Biochemist: The target is a bacterial antibiotic biosynthesis monooxygenase: MKKMSITVSVSMQVSDFDEWKTMFDSRKSDREEAGINARAYRNVDEPNNACAIGTALSKEVFVSFFSQPVMQEALKNAGVLGPPEIKFLEEA

The starting nanobody is: EVQLVESGGRLVRTGGSLRLSCAASGFTVRDYMMGWFRQAPGKEREVVAAISPRSGNTWHADSVKGRFTISRDNAKNTVYLQMNSLKPEDTAVYYCAAHVVDRRTGWSDLYWGQGTQVTVSS

Backbone model:
């Protein structure tokens, strides 16, 4: 049996990391609805650079979730400045 | 131990219908994202449908939208794929998949069944 989940890295500049983290935590159920299991990370060299790293069923399902207007509004409300940098990764 | 067993694949004529079943054990299907993938000969495995944990909201790939419907029966711990208006290009091995938390790592990954063959004849 071959495992084929996708790892997704989302890097964001945020106005206030603690406010972003609170919003990130409050949306755990929404991520679970899309089958996304993610953790939050803080760039030790740039404290208002937040990263979410997680796994999803597929790239296609993640893109469908991330593109929803409600998700785009959530990023804005969390203080995300500019477009997130998204990478779709596989374990090497 | 996570196990997924697909059944119901068979030969069917173009325009026909078929229902696939995926019996799950070792976890509760309601609690995790479940999906159906397919792999035709010489092609990469592709996702065709997914169903959200708890709410049961569904997603379908454009190539099957309106023809295939994913569903689940939580009491039977089983996920289904209803396939209507079948076409020869739907011929593939169909795999059930579960996106389940790995207790050792705390991350989720995909677990697969053995697959069930669907063949659509002209």
């Amino acid at each position: 049996m071959k495992k084929m989940s996708i790892t997704v890295s989302v890097s964001m500049q945020v106005s206030d990391f603690d406010e972003w983290k609170t919003m990130f935590d409050s949306r755990k159920s929404d991520r679970e609805e899309a089958g996304i299991n993610a953790r939050a990370y803080r760039n030790v060299d740039e404290p208002n650079n937040a990263c979410a790293i997680g796994t999803a069923l597929s790239k296609e399902v993640f893109v469908s979730f991330f593109s929803q207007p409600v998700m785009q509004e959530a990023l804005k409300n969390a203080g995300v400045l500019g477009p997130p940098e998204i990478k779709f990764l596989e374990e090497a | 131990e996570v196990q997924l067993v697909e059944s119901g694949g068979r030969l069917v004529r173009t325009g026909g219908s078929l229902r696939l079943s995926c019996a799950a054990s070792g976890f509760t299907v309601r609690d995790y994202m479940m999906g159906w993938f397919r792999q035709a000969p010489g092609k990469e495995r592709e996702v065709v449908a997914a169903i959200s944990p708890r709410s049961g909201n569904t997603w379908h790939a454009d190539s099957v939208k309106g023809r295939f419907t994913i569903s689940r029966d939580n009491a039977k711990n089983t996920v289904y794929l209803q396939m209507n208006s079948l076409k020869p290009e739907d011929t593939a091995v169909y795999y059930c998949a579960a996106h389940v938390v790995d207790r050792r790592t705390g991350w989720s990954d995909l677990y697969w069944g053995q697959g069930t063959q669907v063949t659509v004849s002209s």

Structural biologist: All structures and binding outcomes here are computed predictions, not assay measurements.

Biochemist: The first step is S108G in the binder's CDR3. What changes?

Structural biologist: Serine hydrogen-bonds to target N37 and, through its backbone, T55. The swap is predicted to improve binding and becomes the baseline. Glycine keeps the T55 bond, and binder V101 settles against target N37, though binder R54 loses its salt bridge to target E32. Removing the side chain probably eases a tight fit.

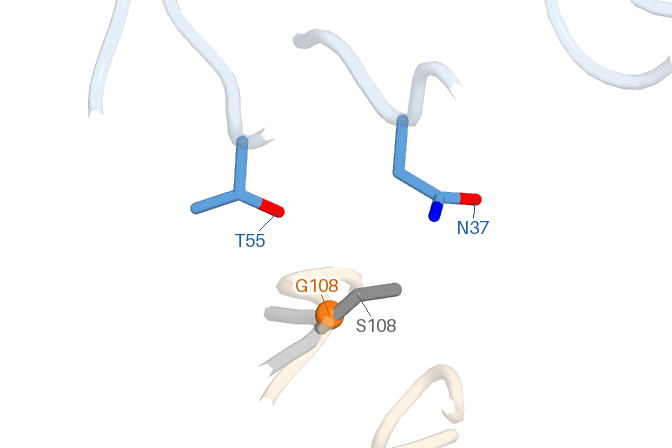
S108G beside target N37 and T55, with the old side chain gray, the new orange and target residues blue. Throughout, dashed lines are the polar contacts of just the one model drawn; a bond that most other predictions lack is treated as absent in the text.

Biochemist: What about M34L, S52D, S55R and W107L?

Structural biologist: M34 grazes target L57, both serines hydrogen-bond to target E33, and W107 covers target T7 and I53 through T55. This step scores below the baseline. R55 forms a salt bridge with E33, but D52 loses its bond and L107 reaches only G54. Those losses may outweigh the gain.

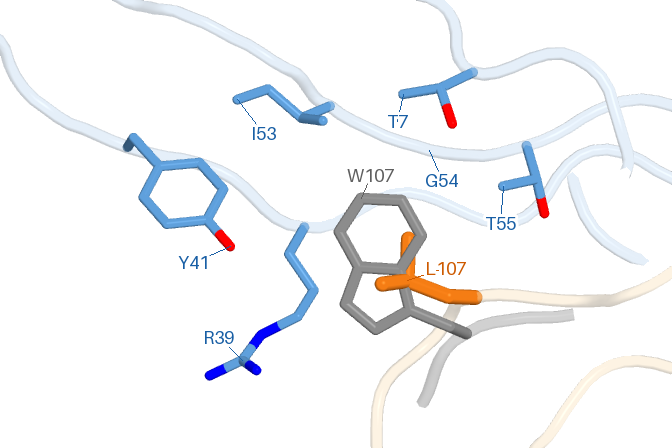
W107L with target T7, I53, G54 and T55.

Biochemist: And M33V, W59K, H99N and V101S?

Structural biologist: M33 rests on target A34, G35 and L57, W59 on target E60 and V61, and V101 on target N37. H99 hydrogen-bonds to target G35 and T55. Together the swaps are predicted to impair binding severely. No reliable complex emerges, so the cause is unresolved.

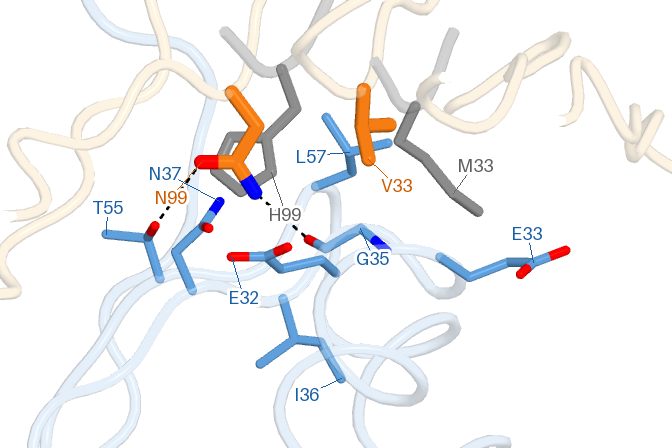
H99N and M33V near target G35, T55 and L57.

Biochemist: What does D109G do alone?

Structural biologist: The aspartate forms a salt bridge with target K3. The variant scores about level with the baseline, which stays. Glycine merely brushes target S5, suggesting the bridge is dispensable.

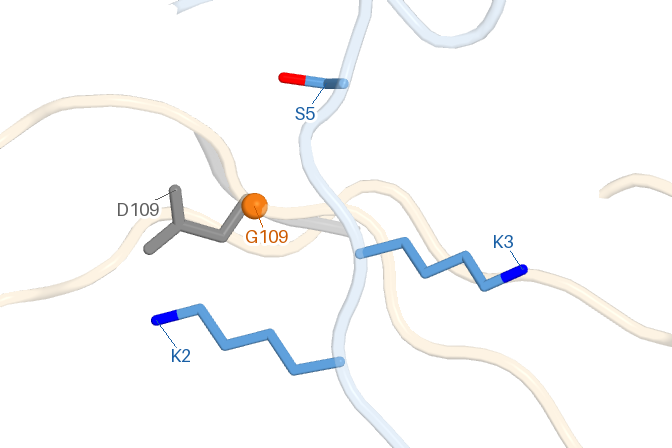
D109G beside target K2, K3 and S5.

Biochemist: How about M33Y, P53N, G108K and D109Q?

Structural biologist: The original residues meet the target around L57, E33, T55 and K3, respectively. This scores far below the baseline, with no dependable binding geometry. Bulk at binder positions 33 and 108 may prevent a close approach.

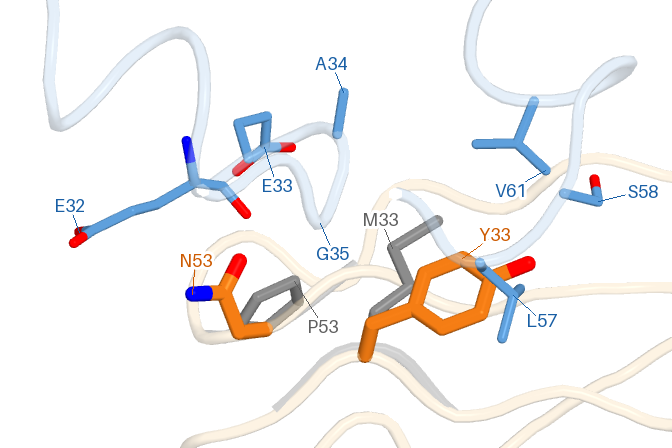
M33Y and P53N, laid onto the earlier design's pose, near target E33, A34 and L57.

Biochemist: And P53L, G108D, D109G and L110F?

Structural biologist: P53, G108 and D109 contact target E33, T55 and K3, respectively, while L110 lies against target M4, S5 and L57. The combination is predicted to impair binding greatly. D108 gains a salt bridge to K3 and F110 keeps leucine's partners, but binder S52 and H99 lose their bonds to E33 and T55. Accommodating aspartate may shift the interface.

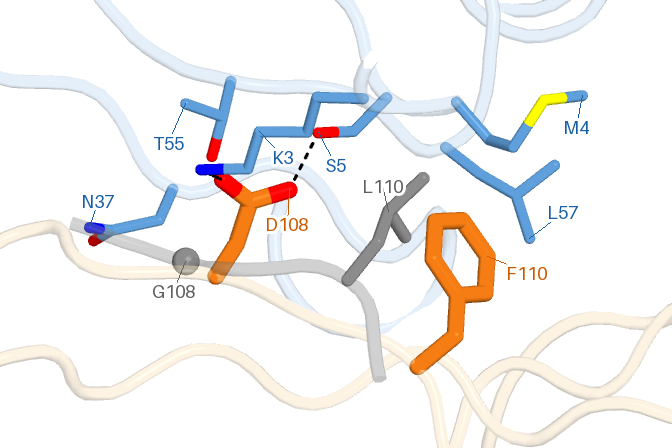
L110F and G108D with target K3, S5, T55 and L57.

Biochemist: What happens with V101K and W107E?

Structural biologist: Valine touches target N37, and tryptophan covers the target's I53 to T55 strand. The pair scores below the baseline. Lysine keeps the N37 contact but nears the target's similarly charged K28, while glutamate finds no lasting partner. Lost strand packing is the likelier cost.

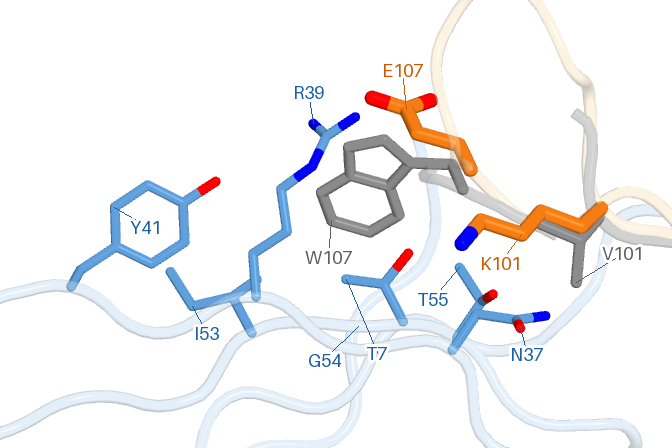
W107E and V101K near target N37, I53 and G54.

Biochemist: What of S52R, T105V, G106E and G108K?

Structural biologist: S52 bonds to target E33, G106 skims target N37, and the backbones of T105 and G108 bond to target R39 and T55. The result scores far below the baseline and cannot be placed confidently. Long, charged replacements for the glycines plausibly disrupt CDR3's fit.

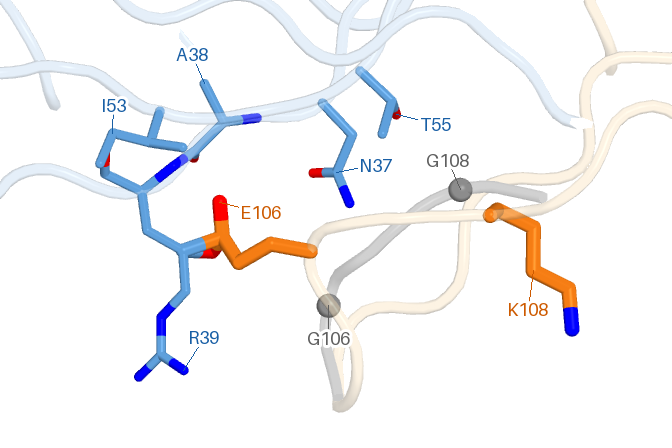
G108K and G106E beside target N37, R39 and T55.

Biochemist: And H99S, V101Q, G108Q and D109E?

Structural biologist: H99 contacts target G35 and T55 through L57; the others meet target N37, T55 and K3, respectively. These swaps are predicted to impair binding sharply. Q108 finds target S5 and N37, but the other three make little contact. Serine is probably too short to replace histidine.

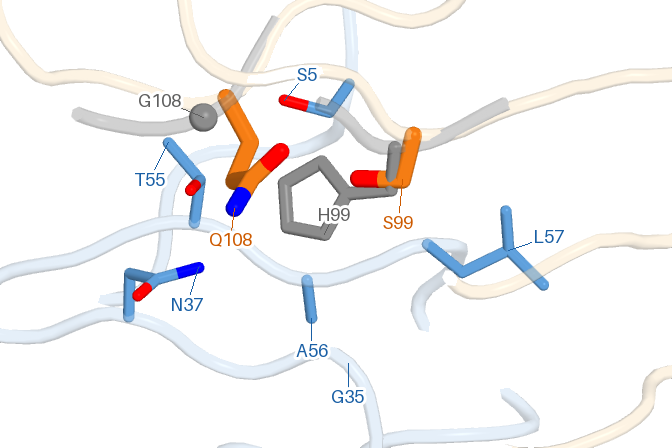
G108Q and H99S with target S5, G35 and T55.

Biochemist: How does V101K fare with L110Q?

Structural biologist: Valine rests on target N37, and leucine on target M4, S5 and L57. This step scores above the baseline and replaces it. Lysine still touches N37. Glutamine keeps the S5 and L57 packing, hydrogen-bonds to L57's backbone and pairs backbones with target K3. These bonds may explain the gain, despite binder H99 losing its bond to target G35.

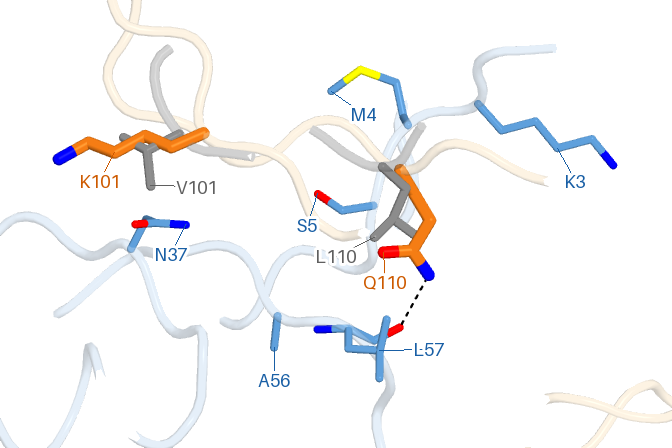
L110Q and V101K near target K3, N37 and L57.

Biochemist: What about Q110V?

Structural biologist: Glutamine supplies those bonds to target K3 and L57. Valine is predicted to impair binding. It packs much as leucine does but makes neither bond, suggesting that this site rewards a polar amide.

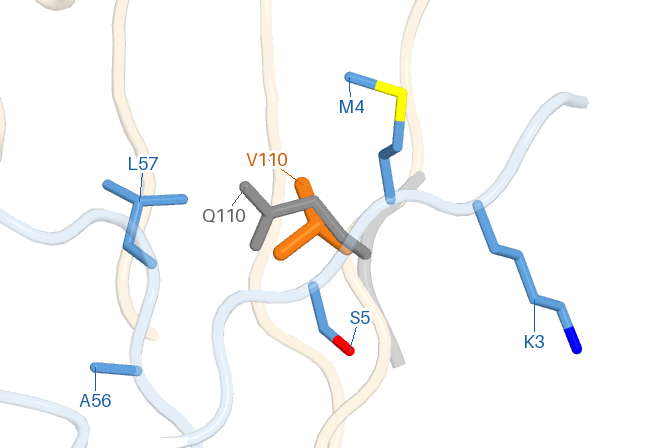
Q110V beside target K3, S5 and L57.

Biochemist: And M33Y with D109W?

Structural biologist: Methionine nestles among target A34, G35, L57 and V61, and aspartate now pairs with target K2. The variant scores far below the baseline, without a trustworthy complex. Either aromatic side chain could crowd the interface.

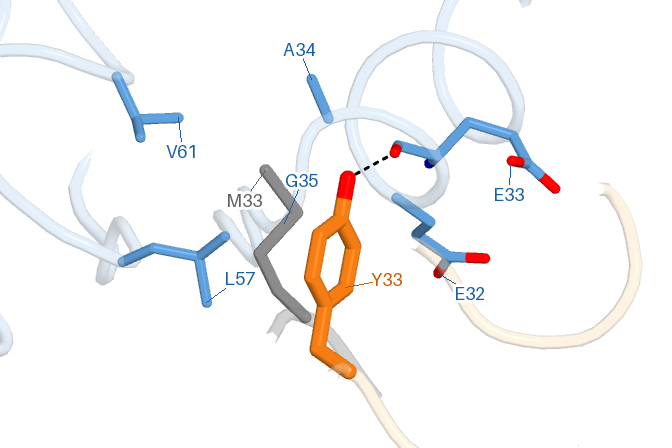
M33Y among target A34, G35, L57 and V61.

Biochemist: What do G108S and D109N do?

Structural biologist: Glycine's backbone bonds to target S5 and T55, beside aspartate's salt bridge to target K2. The swaps are predicted to impair binding heavily. Those interactions vanish, and binder W107 loses contact with T55. Since removing the aspartate alone makes little difference in an earlier baseline, serine is the stronger suspect.

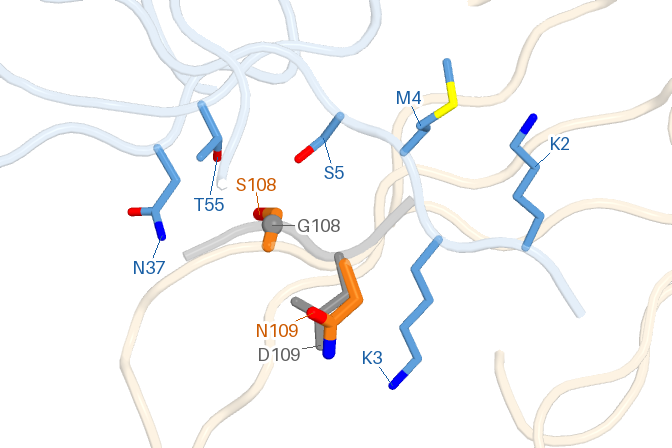
G108S and D109N with target K2, S5 and T55.

Biochemist: How about N57T, V100I, D102N and W107L?

Structural biologist: Binder N57 hydrogen-bonds to target E33, V100 and D102 lack steady contacts, and W107 lies across target R39 and I53 through T55. This scores above the baseline and is carried forward. Leucine retains R39 and G54, threonine only grazes E33, and I100 and N102 remain unengaged. Binder K101 gains a salt bridge to target E32, despite nearby target K28. That may help, but no swap can be credited separately.

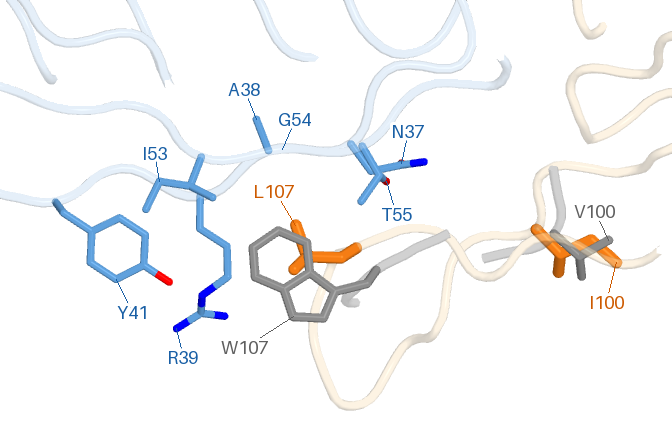
W107L and V100I with target R39, G54 and T55.

Biochemist: And M33I, W59L, L107T and G108S?

Structural biologist: M33 occupies the patch around target L57, W59 touches target E60, L107 meets target R39 and G54, and G108 bonds to target T55. The set is predicted to impair binding severely. No convincing arrangement emerges, though changing M33 or G108 echoes earlier setbacks.

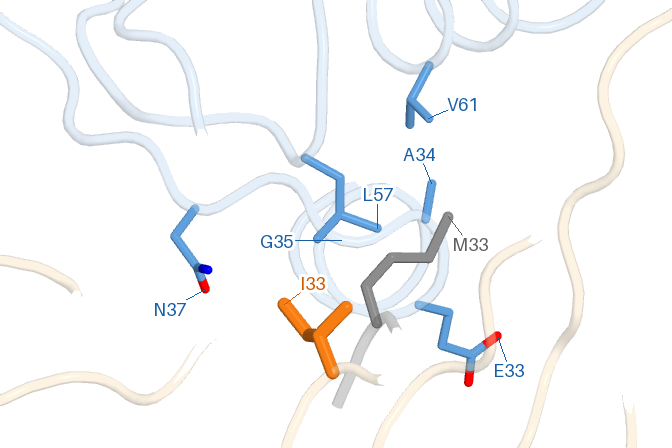
M33I near target A34, L57 and V61.

Biochemist: What about A50V and L107I?

Structural biologist: Alanine lightly touches target L57 and V61, while leucine rests on target R39 and G54. This scores far below the baseline. Valine packs more fully, isoleucine shifts to target T55, and binder S52 loses its packing against target E33. Branching near the backbone may disturb the fit, but the contacts hardly explain so large a drop.

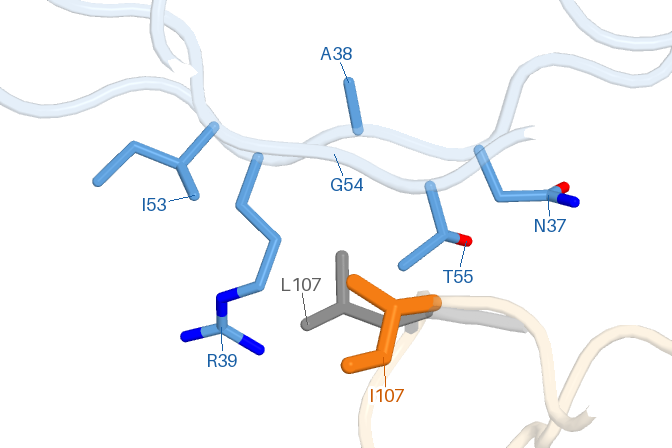
L107I beside target R39, G54 and T55.

Biochemist: Which design comes out best overall?

Structural biologist: The one carrying N57T, V100I, V101K, D102N, W107L, S108G and L110Q scores far above the start, with a confidently predicted interface: EVQLVESGGRLVRTGGSLRLSCAASGFTVRDYMMGWFRQAPGKEREVVAAISPRSGTTWHADSVKGRFTISRDNAKNTVYLQMNSLKPEDTAVYYCAAHIKNRRTGLGDQYWGQGTQVTVSS

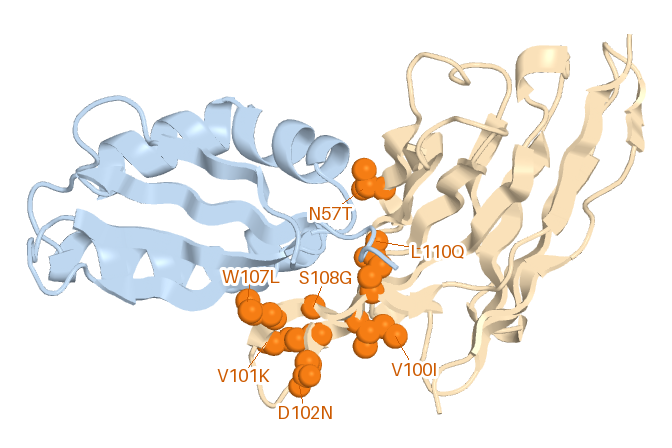
The final complex, with the target pale blue, the binder pale orange and side chains differing from the start as orange spheres.

Biochemist: So what does this target want from a binder?

Structural biologist: The predictions favor a CDR3 lying close along the target's strands, with the backbones of binder T105 and G108 bonding to target R39 and T55. On the binder, they favor glycine at 108, glutamine at 110 for packing plus hydrogen bonding, and leucine or tryptophan at 107. The best design also keeps flexible, nonpolar M33 and hydrogen-bonding H99 against target L57, small polar S52 and S55 at target E33, aromatic W59 on target E60, and positive K101 near target E32.

They disfavor any tested side chain at 108, valine at 110, glutamate at 107, and replacing M33 or H99, although most of those warnings come from combined swaps.